Engineer: The target is an LRRCT domain-containing protein from Bilateria, possibly a single domain of it.

Target sequence: RPCLWSLSRVLYGNKISELPKGVFDGLYALQLLLLNANTITCVRADTFQDLQNLSLLSLYDNKIQSLSKGTVSSLRAIQTLHLAQNPFICDCHLRWLADYLRSNPIETSGARCASPARLANKRIGQVKSKKFRCSGGSSRDLRRHTRVCAYYPVLYG

Starting minibinder: NFKKLVKEALKEAEEATDLEDLDKASKKAKREVKKSDDEDAPDVAKFLKSIFRAFRVLLEKLQ

Computed backbone of the complex, before any changes:
């Protein structure tokens, strides 16, 4: 006898830029989560950890540049993961997503690379994994981009 | 662009109280996307289709 809000969270079209640690914890029955049309830049790896029954997650039309593999590892029931209209940087940190989309028939509604230029506008699931590269320079690599939250969730908790 | 169309379609899906209302909203959104010659129209159609399907599942569980 669940009510609609116990099975869904409809949060689209707001000015959400950050998802607080634990904001969706405990929502084990949730099946639909609409976060589209916000200004989200960072999704921590543990953000969706309790959402094992979630079948549709929409992150469509946000400002996400990367996602960690941890964001999907708990989504055991996922069928639709809307990722289109985000400025994805298709470097080595996002290679896992290309592999994931090739191995799983997940509807993303046209998720594409925004950069690097050589991959611009290509569909993430159709780009070969070897094309997802990071600069392996002889100098130290400093990771100060907005992507830090996606790889280091405890630093922003 | 499709932002206004998507917003209106989702509002109608959220407000639907039965499957007939939901189907009417879905068909309306589908027609509006078909009017566009934008390259992204097929992807937007898939986006809306998956959304309406999910709302249908939820309404069926609440009847």
């Amino acid at each position: 006898r669940p009510c609609l809000w116990s099975l869904s969270r409809v949060l689209y079209g707001n000015k959400i830029s950050e998802l607080p640690k634990g904001v969706f914890d405990g929502l084990y029955a949730l099946q639909l989560l609409l976060l589209n049309a916000n200004t989200i830049t960072c999704v921590r790896a543990d953000t969706f950890q309790d959402l094992q029954n979630l079948s549709l997650l929409s992150l469509y039309d946000n400002k996400i540049q990367s996602l960690s593999k941890g964001t999907v590892s708990s989504l055991r029931a996922i069928q639709t993961l809307h990722l289109a209209q985000n400025p994805f940087i298709c470097d080595c940190h996002l290679r896992w997503l290309a592999d994931y989309l090739r191995s799983n028939p997940i509807e993303t509604s046209g998720a594409r690379c925004a950069s690097p230029a050589r991959l611009a506008n290509k569909r993430i699931g159709q780009v070969k994994s070897k094309k997802f590269r990071c600069s392996g320079g002889s100098s130290r690599d400093l990771r100060r981009h907005t992507r830090v939250c996606a790889y280091y969730p405890v630093l922003y908790g | 662009n499709f932002k206004k169309l998507v917003k209106e379609a989702l509002k109608e899906a959220e407000e639907a109280t039965d499957l007939e209302d939901l189907d009417k909203a879905s068909k309306k959104a589908k027609r509006e996307v078909k009017k566009s010659d934008d390259e992204d129209a097929p992807d937007v159609a898939k986006f809306l289709k998956s959304i309406f399907r999910a709302f249908r599942v939820l309404l069926e569980k609440l009847q």

All structures and binding effects here are computed predictions, with no experimental measurements behind them.

For the first trial, state how p.Glu14Asp/p.Phe47Met/p.Ala54Gln/p.Lys61Gln in the binder alters its interaction with the target.

Analyst: The predicted interaction is enhanced, and this becomes the reference. On the binder's third helix, Ala54 only touches target Leu56, whereas the longer, polar Gln54 also reaches Leu32 and hydrogen-bonds to Gln31 and Ser55. Met47 takes over the phenylalanine's packing against target Tyr60, His82 and Ser109, and Gln61 preserves a hydrogen bond to Gln31. On the first helix, Asp14 stays against target Val10 but gives up a hydrogen bond to Tyr12. No mutation can be credited individually.

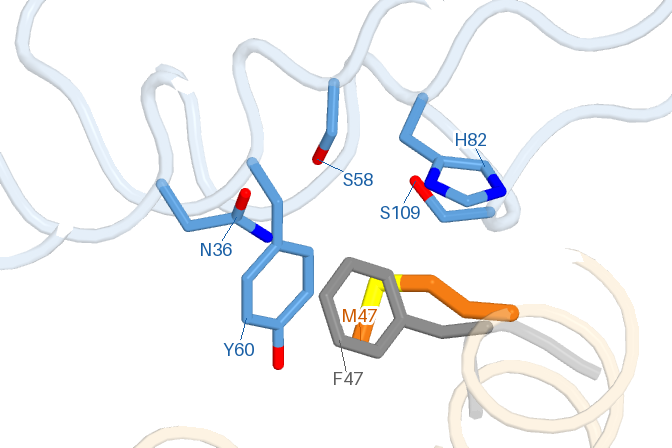
The p.Phe47Met site with target Tyr60, His82 and Ser109, showing the old side chain in gray, the new one in orange and target residues in blue. Only one of the repeated predictions is pictured each time, with dashes for its possible hydrogen bonds; the text follows the consensus of the predictions, so the two can differ.

Engineer: Does p.Leu10Ile make the binder bind better?

Analyst: Yes, predicted binding goes up, and the mutation is carried forward. Both side chains pack from the first helix against target Tyr12, Leu34 and Asn36, so the contacts don't explain the gain. Isoleucine branches closer to the backbone and may simply fit this largely hydrophobic patch better.

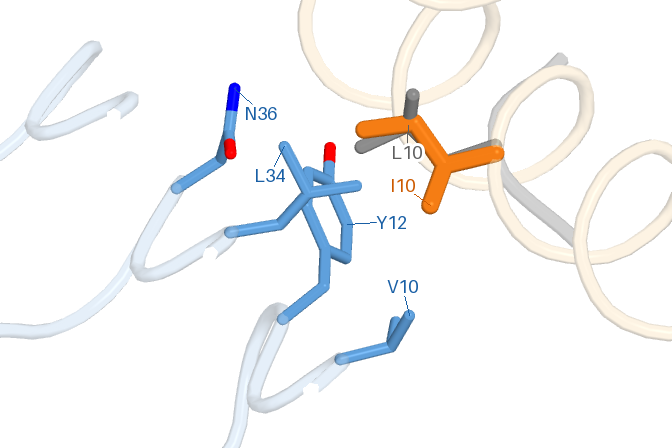
Binder p.Leu10Ile beside target Val10, Tyr12, Leu34 and Asn36.

Engineer: Would p.Lys46Arg/p.Met47Phe hurt the binder's grip?

Analyst: No, modelled binding holds steady, and the reference stays. Lys46 rests against target Glu107; arginine adds a salt bridge there but also puts positive charge near target Arg123, so the effects may cancel. Phe47 meets the same partners as methionine, suggesting that either large nonpolar side chain can serve.

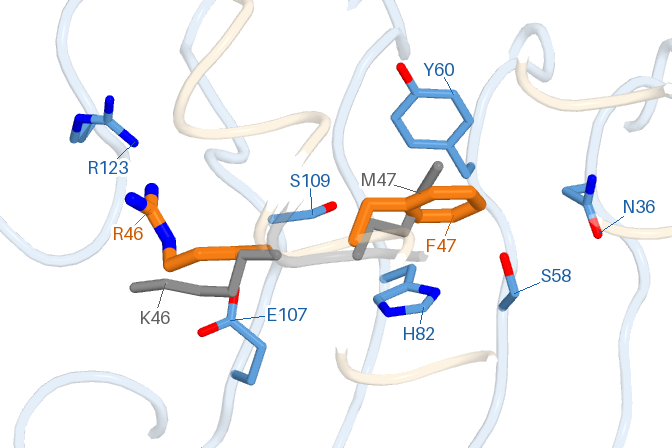
Binder p.Lys46Arg/p.Met47Phe with target Tyr60, His82, Glu107, Ser109 and Arg123.

Engineer: How does p.Gln54Met alter the interaction?

Analyst: It leaves the predicted interaction essentially unaltered, so Gln54 is kept. Methionine cannot maintain the hydrogen bond to target Ser55, but it still covers Leu32 and Leu56 and also packs against Gln31 and Ser55. At this partly polar, partly greasy site, packing seems able to replace the bond.

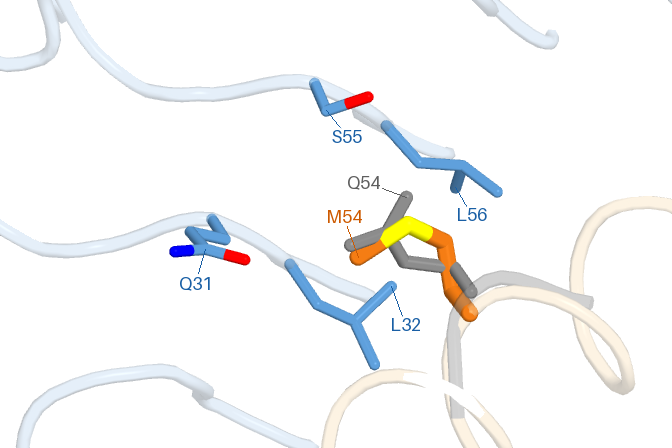
Binder p.Gln54Met among target Gln31, Leu32, Ser55 and Leu56.

Engineer: Does p.Lys3Met/p.Lys7Asn/p.Met47Asn/p.Ser50Asn improve binding?

Analyst: No, it is predicted to bind far worse and is dropped. Met3 loses the salt bridge to target Asp61, and positions 3 and 7 both lose backbone hydrogen bonds with Tyr12. The small, polar Asn47 leaves target Tyr60, though it bonds to the Ser109 backbone. Asn50 trades hydrogen bonds with target His82 and Glu107 for one with Thr108. Binder Ile10 also loses its packing, so both contacting helices are disturbed and the blame can't be assigned.

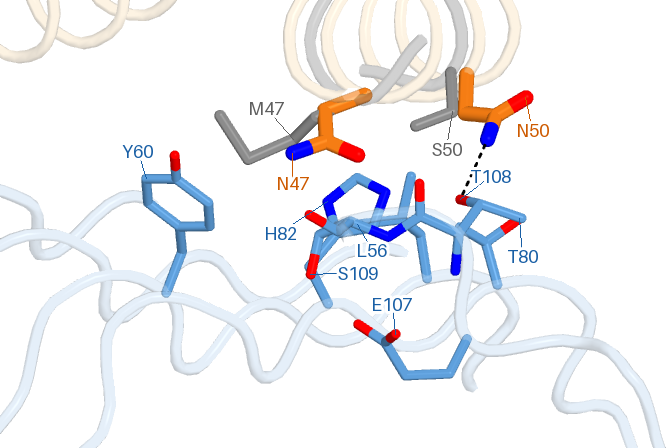
Binder p.Met47Asn/p.Ser50Asn with target Tyr60, Thr80, His82, Glu107, Thr108 and Ser109.

Engineer: Would p.Lys3Asp/p.Phe55Leu weaken the grip?

Analyst: Yes, computed binding weakens, and the reference is unchanged. Asp3 places a negative charge beside target Asp61, where lysine forms a salt bridge. On the third helix, Phe55 spans target Val10, Leu32 and Leu34, while the smaller leucine reaches only Leu32. Repulsion, lost packing or both could be responsible.

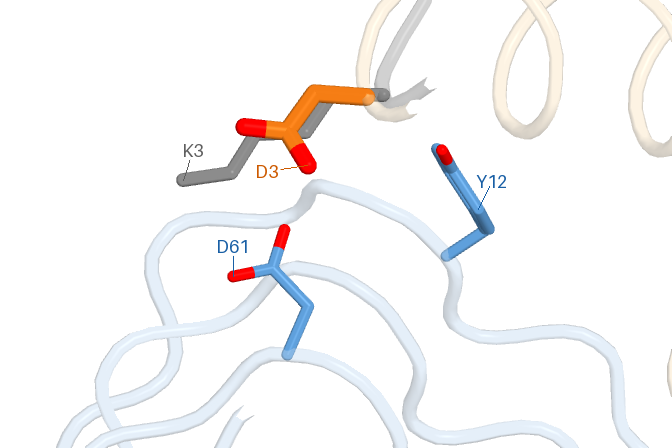
Binder p.Lys3Asp near target Tyr12 and Asp61.

Engineer: What does p.Lys3Leu/p.Ile10Leu/p.Met47Asn/p.Leu58Ser do to the interaction?

Analyst: The predicted interaction is about the same, and the variant isn't adopted. Leu3 loses target Asp61, Leu10 loses Asn36, and Asn47 retains only His82. Ser58 gives up leucine's packing on target Leu4 and Leu32, staying on Leu7 and hydrogen-bonding to Gln31. However, the binder shifts position: its Lys7 now bonds to target Gly13 and Asn14, and its Asp14 to Ser8. That may offset the losses, so these mutations aren't necessarily harmless in the original pose.

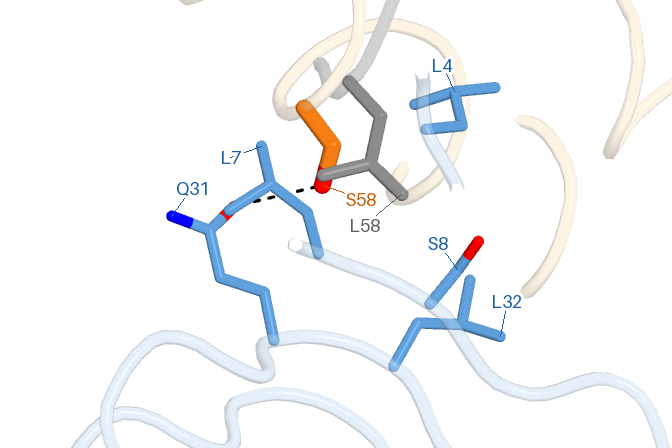
Binder p.Leu58Ser with target Leu4, Leu7, Ser8, Gln31 and Leu32.

Engineer: Is binding better with p.Gln54His/p.Phe55Thr?

Analyst: No, predicted binding is worse, so neither is kept. His54 leaves target Leu32 but remains well connected, hydrogen-bonding to Ser55 and Thr80 and packing on Leu56 and Gln79. Thr55 only grazes Leu32, leaving the hydrophobic strand surface that phenylalanine covers. That is the likelier cause, though this pair doesn't isolate it.

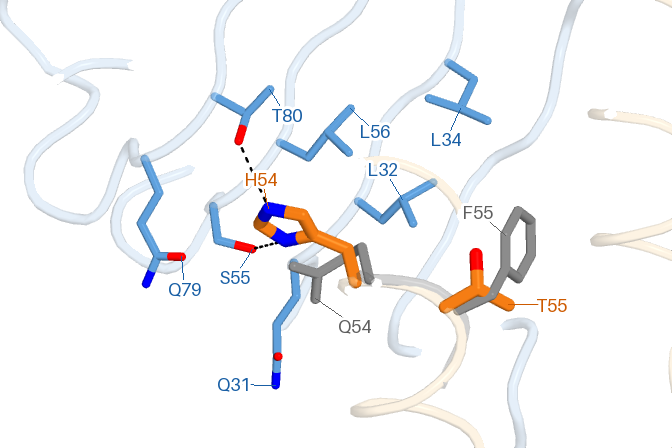
Binder p.Gln54His/p.Phe55Thr facing target Leu32, Leu34, Ser55, Leu56, Gln79 and Thr80.

Engineer: Would p.Ile51Ala/p.Gln61Lys hurt the grip?

Analyst: Yes, modelled binding falls sharply, and the variant is discarded. Ile51 sits mid-interface against target Leu34, Leu56 and His82, and alanine's methyl group can hardly reach that surface. Binder Asp43 and Lys46 also lose packing on the target loop carrying Glu107 and Ser109. Lys61 keeps the hydrogen bond to target Gln31, so a gap at position 51 is the more plausible explanation.

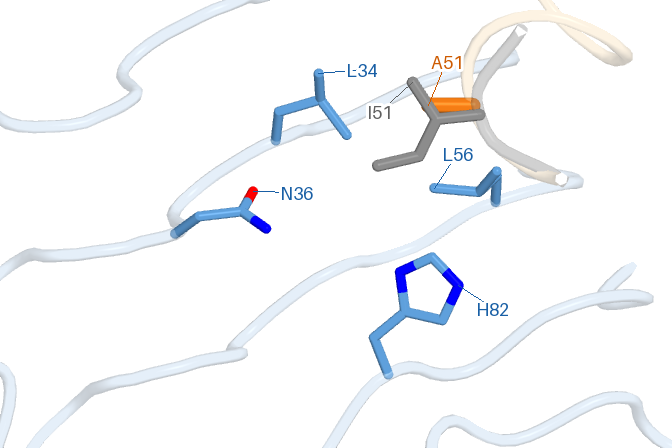
Binder p.Ile51Ala opposite target Leu34, Asn36, Leu56 and His82.

Engineer: State how p.Val6Ile/p.Leu58Ile changes the interaction.

Analyst: The predicted interaction is enhanced, making this the new reference. Val6, on the first helix, only brushes target Tyr12 and Asn36; with an extra carbon, Ile6 packs against the rings of Tyr12 and Tyr60. Ile58 actually touches less than leucine, keeping target Leu7 but losing Leu4, Gln31 and Leu32. The contacts point toward position 6, although neither mutation appears alone.

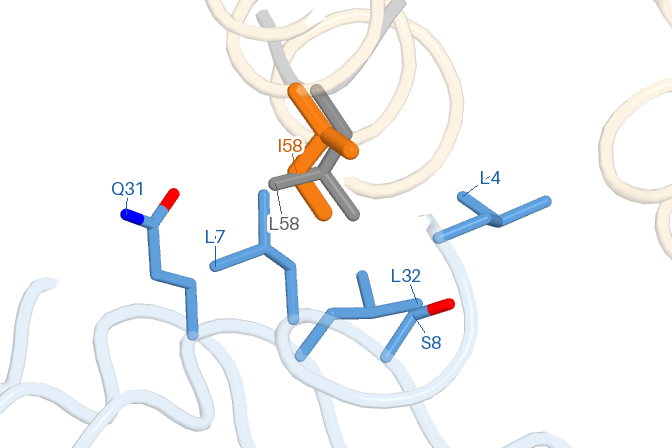
Binder p.Leu58Ile beside target Leu4, Leu7, Ser8, Gln31 and Leu32.

Engineer: Does p.Lys3Pro/p.Met47Val/p.Ser50Thr/p.Gln61Tyr help binding?

Analyst: No, it is expected to bind far worse and is set aside. Pro3 loses the salt bridge to target Asp61 and the backbone hydrogen bond with Tyr12. Tyr61 exchanges the hydrogen bond to target Gln31 for packing on Leu7. Val47 and Thr50 keep their predecessors' partners, but neighboring Ile51 loses target Leu56. Both branch near the backbone, which could strain the helix or its fit, but no single cause is established.

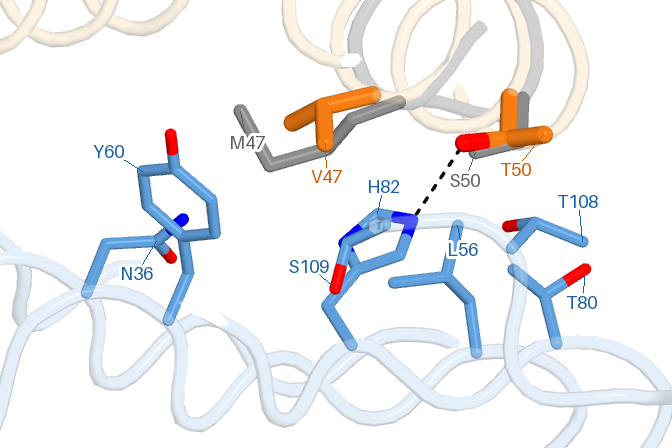
Binder p.Met47Val/p.Ser50Thr with target Leu56, Tyr60, Thr80, His82 and Ser109.

Engineer: Would p.Lys3Phe/p.Lys7Leu/p.Asp14Ser/p.Phe55Tyr loosen the grip?

Analyst: No, predicted binding holds about level, and the reference stands. Phe3 gives up the salt bridge but keeps the backbone bond and packs on target Tyr12, Gly13 and Ala37, perhaps compensating. Leu7 still lies against Tyr12, without lysine's backbone bond. Ser14 leaves target Val10, which binder Ile10 now touches. Tyr55 loses target Leu34 but keeps an aromatic ring on Leu32.

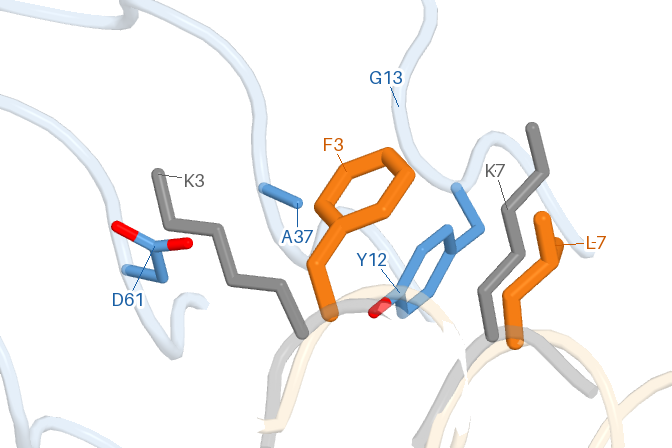
Binder p.Lys3Phe/p.Lys7Leu near target Tyr12, Gly13, Ala37 and Asp61.

Engineer: How does p.Lys3Met/p.Lys7Leu/p.Arg53His/p.Leu62Tyr affect the interaction?

Analyst: The computed interaction is diminished, so these are not retained. Met3 and Leu7 gain packing on target Ala37, but their backbone bonds with Tyr12 disappear, as does the salt bridge to Asp61. The shorter, mostly neutral His53 loses arginine's salt bridge to target Glu107. Tyr62, at the end of the third helix, keeps target Cys3 and Leu4 and adds Arg1. The extra packing may be too little to repay the lost polar contacts.

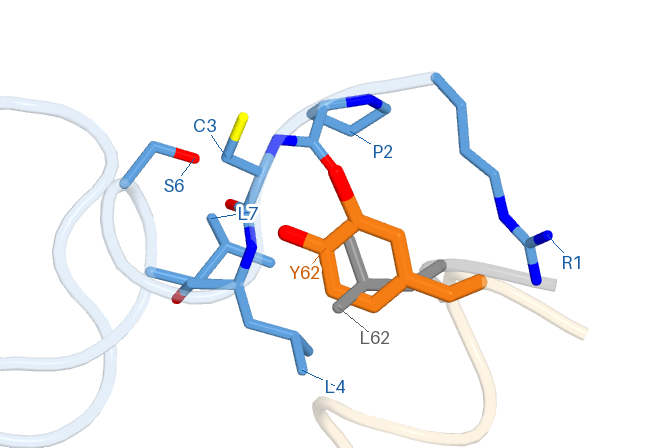
Binder p.Leu62Tyr with target Arg1, Pro2, Cys3, Leu4 and Leu7.

Engineer: Does p.Phe55Asn bind better?

Analyst: No, predicted binding drops, and Phe55 stays. Phenylalanine packs on target Leu32 and Leu34, whereas asparagine scarcely reaches Leu32 and finds no hydrogen-bond partner. This mutation stands alone, so the loss belongs to position 55. With leucine and threonine also in poorer variants and tyrosine in a neutral one, the site appears to prefer a large aromatic ring.

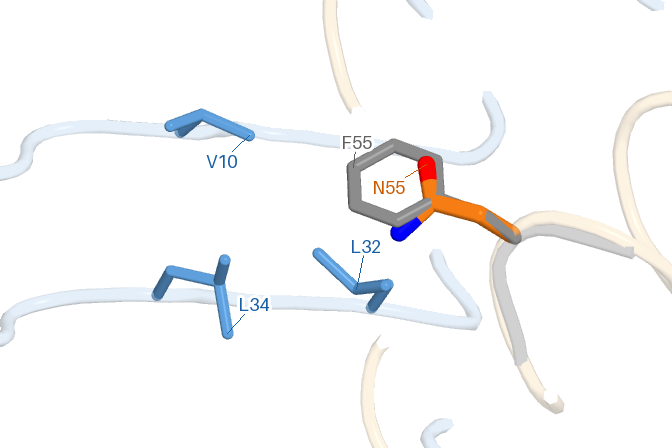
Binder p.Phe55Asn opposite target Val10, Leu32 and Leu34.

Engineer: Would p.Glu32Gln hurt the grip?

Analyst: No, binding is expected to hold steady, and the reference remains. Position 32 is on the binder's second helix, and neither side chain makes lasting contact with the target, which is probably why removing the charge matters little.

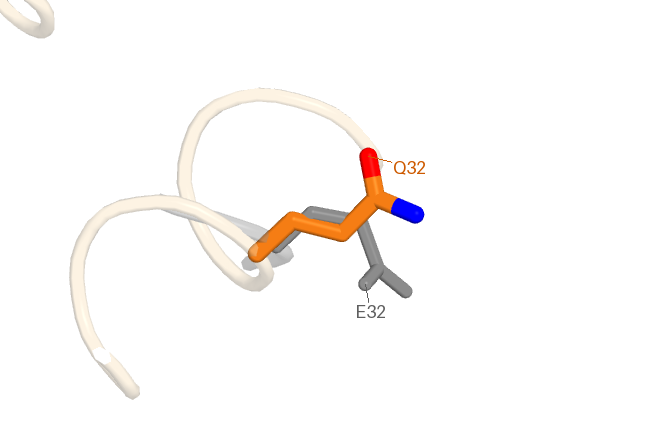
Binder p.Glu32Gln, with no target residue close enough to be drawn.

Engineer: State how p.Lys3Arg/p.Glu8Gln/p.Ser50Thr/p.Gln54Ala alters the interaction.

Analyst: The predicted interaction is roughly unaltered, so the reference is kept. Arg3 preserves the salt bridge to target Asp61 without the backbone bond to Tyr12, and position 8 stays clear of the target. Thr50 keeps the hydrogen bond to target His82 and adds packing on Thr80 and Glu107. Ala54 still touches target Leu32 and Leu56 but cannot bond to Gln31 or Ser55, so those bonds seem dispensable in this combination.

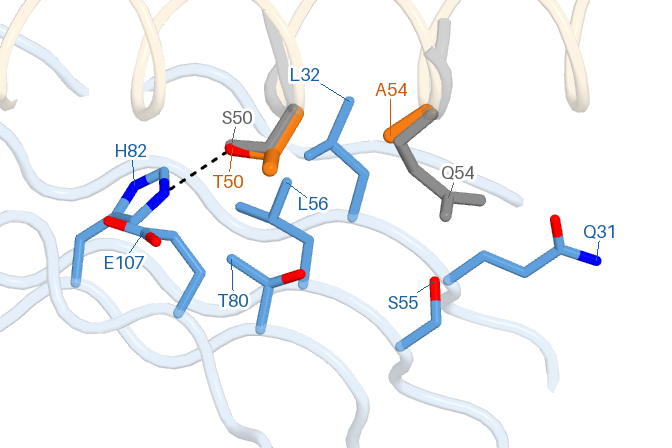
Binder p.Ser50Thr/p.Gln54Ala with target Gln31, Leu32, Ser55, Leu56, Thr80, His82 and Glu107.

Engineer: Which design is best overall?

Analyst: The reference from trial 10, carrying p.Val6Ile/p.Leu10Ile/p.Glu14Asp/p.Phe47Met/p.Ala54Gln/p.Leu58Ile/p.Lys61Gln. It is predicted to bind far better than the starting design, with a confidently modelled interface.

Final sequence: NFKKLIKEAIKEADEATDLEDLDKASKKAKREVKKSDDEDAPDVAKMLKSIFRQFRVILEQLQ

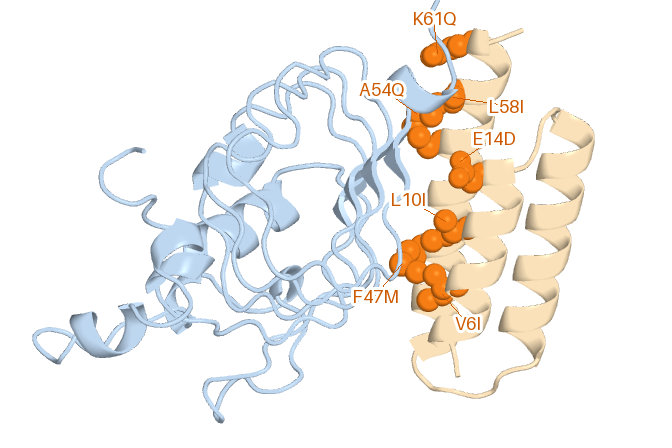
The whole final complex, with the target in pale blue, the binder in pale orange and side chains that differ from the start as orange spheres.

Engineer: What does this target want from a binder?

Analyst: The predictions favor hydrophobic cover for the target's Leu32, Leu34 and Leu56, supplied by binder Ile51 and an aromatic residue at 55. They favor isoleucine at binder position 10, and probably at 6, against target Tyr12. Methionine or phenylalanine at 47 suits target Tyr60 and His82, while binder Ile58 and Leu62 cover the target's N-terminal leucines.

Around that core, the best model pairs binder Lys3 with target Asp61, Asp43 with Arg123, and Arg53 with Glu107. It has a small hydroxyl side chain at 50 for target His82 and a hydrogen-bonding one at 61 for Gln31. Positions 3 and 54 allow some variety.

The predictions argue most directly against a small polar residue at 55. On the evidence of combined mutations, they also disfavor shrinking Ile51, putting aspartate or proline at 3, and giving up several salt bridges and hydrogen bonds at once.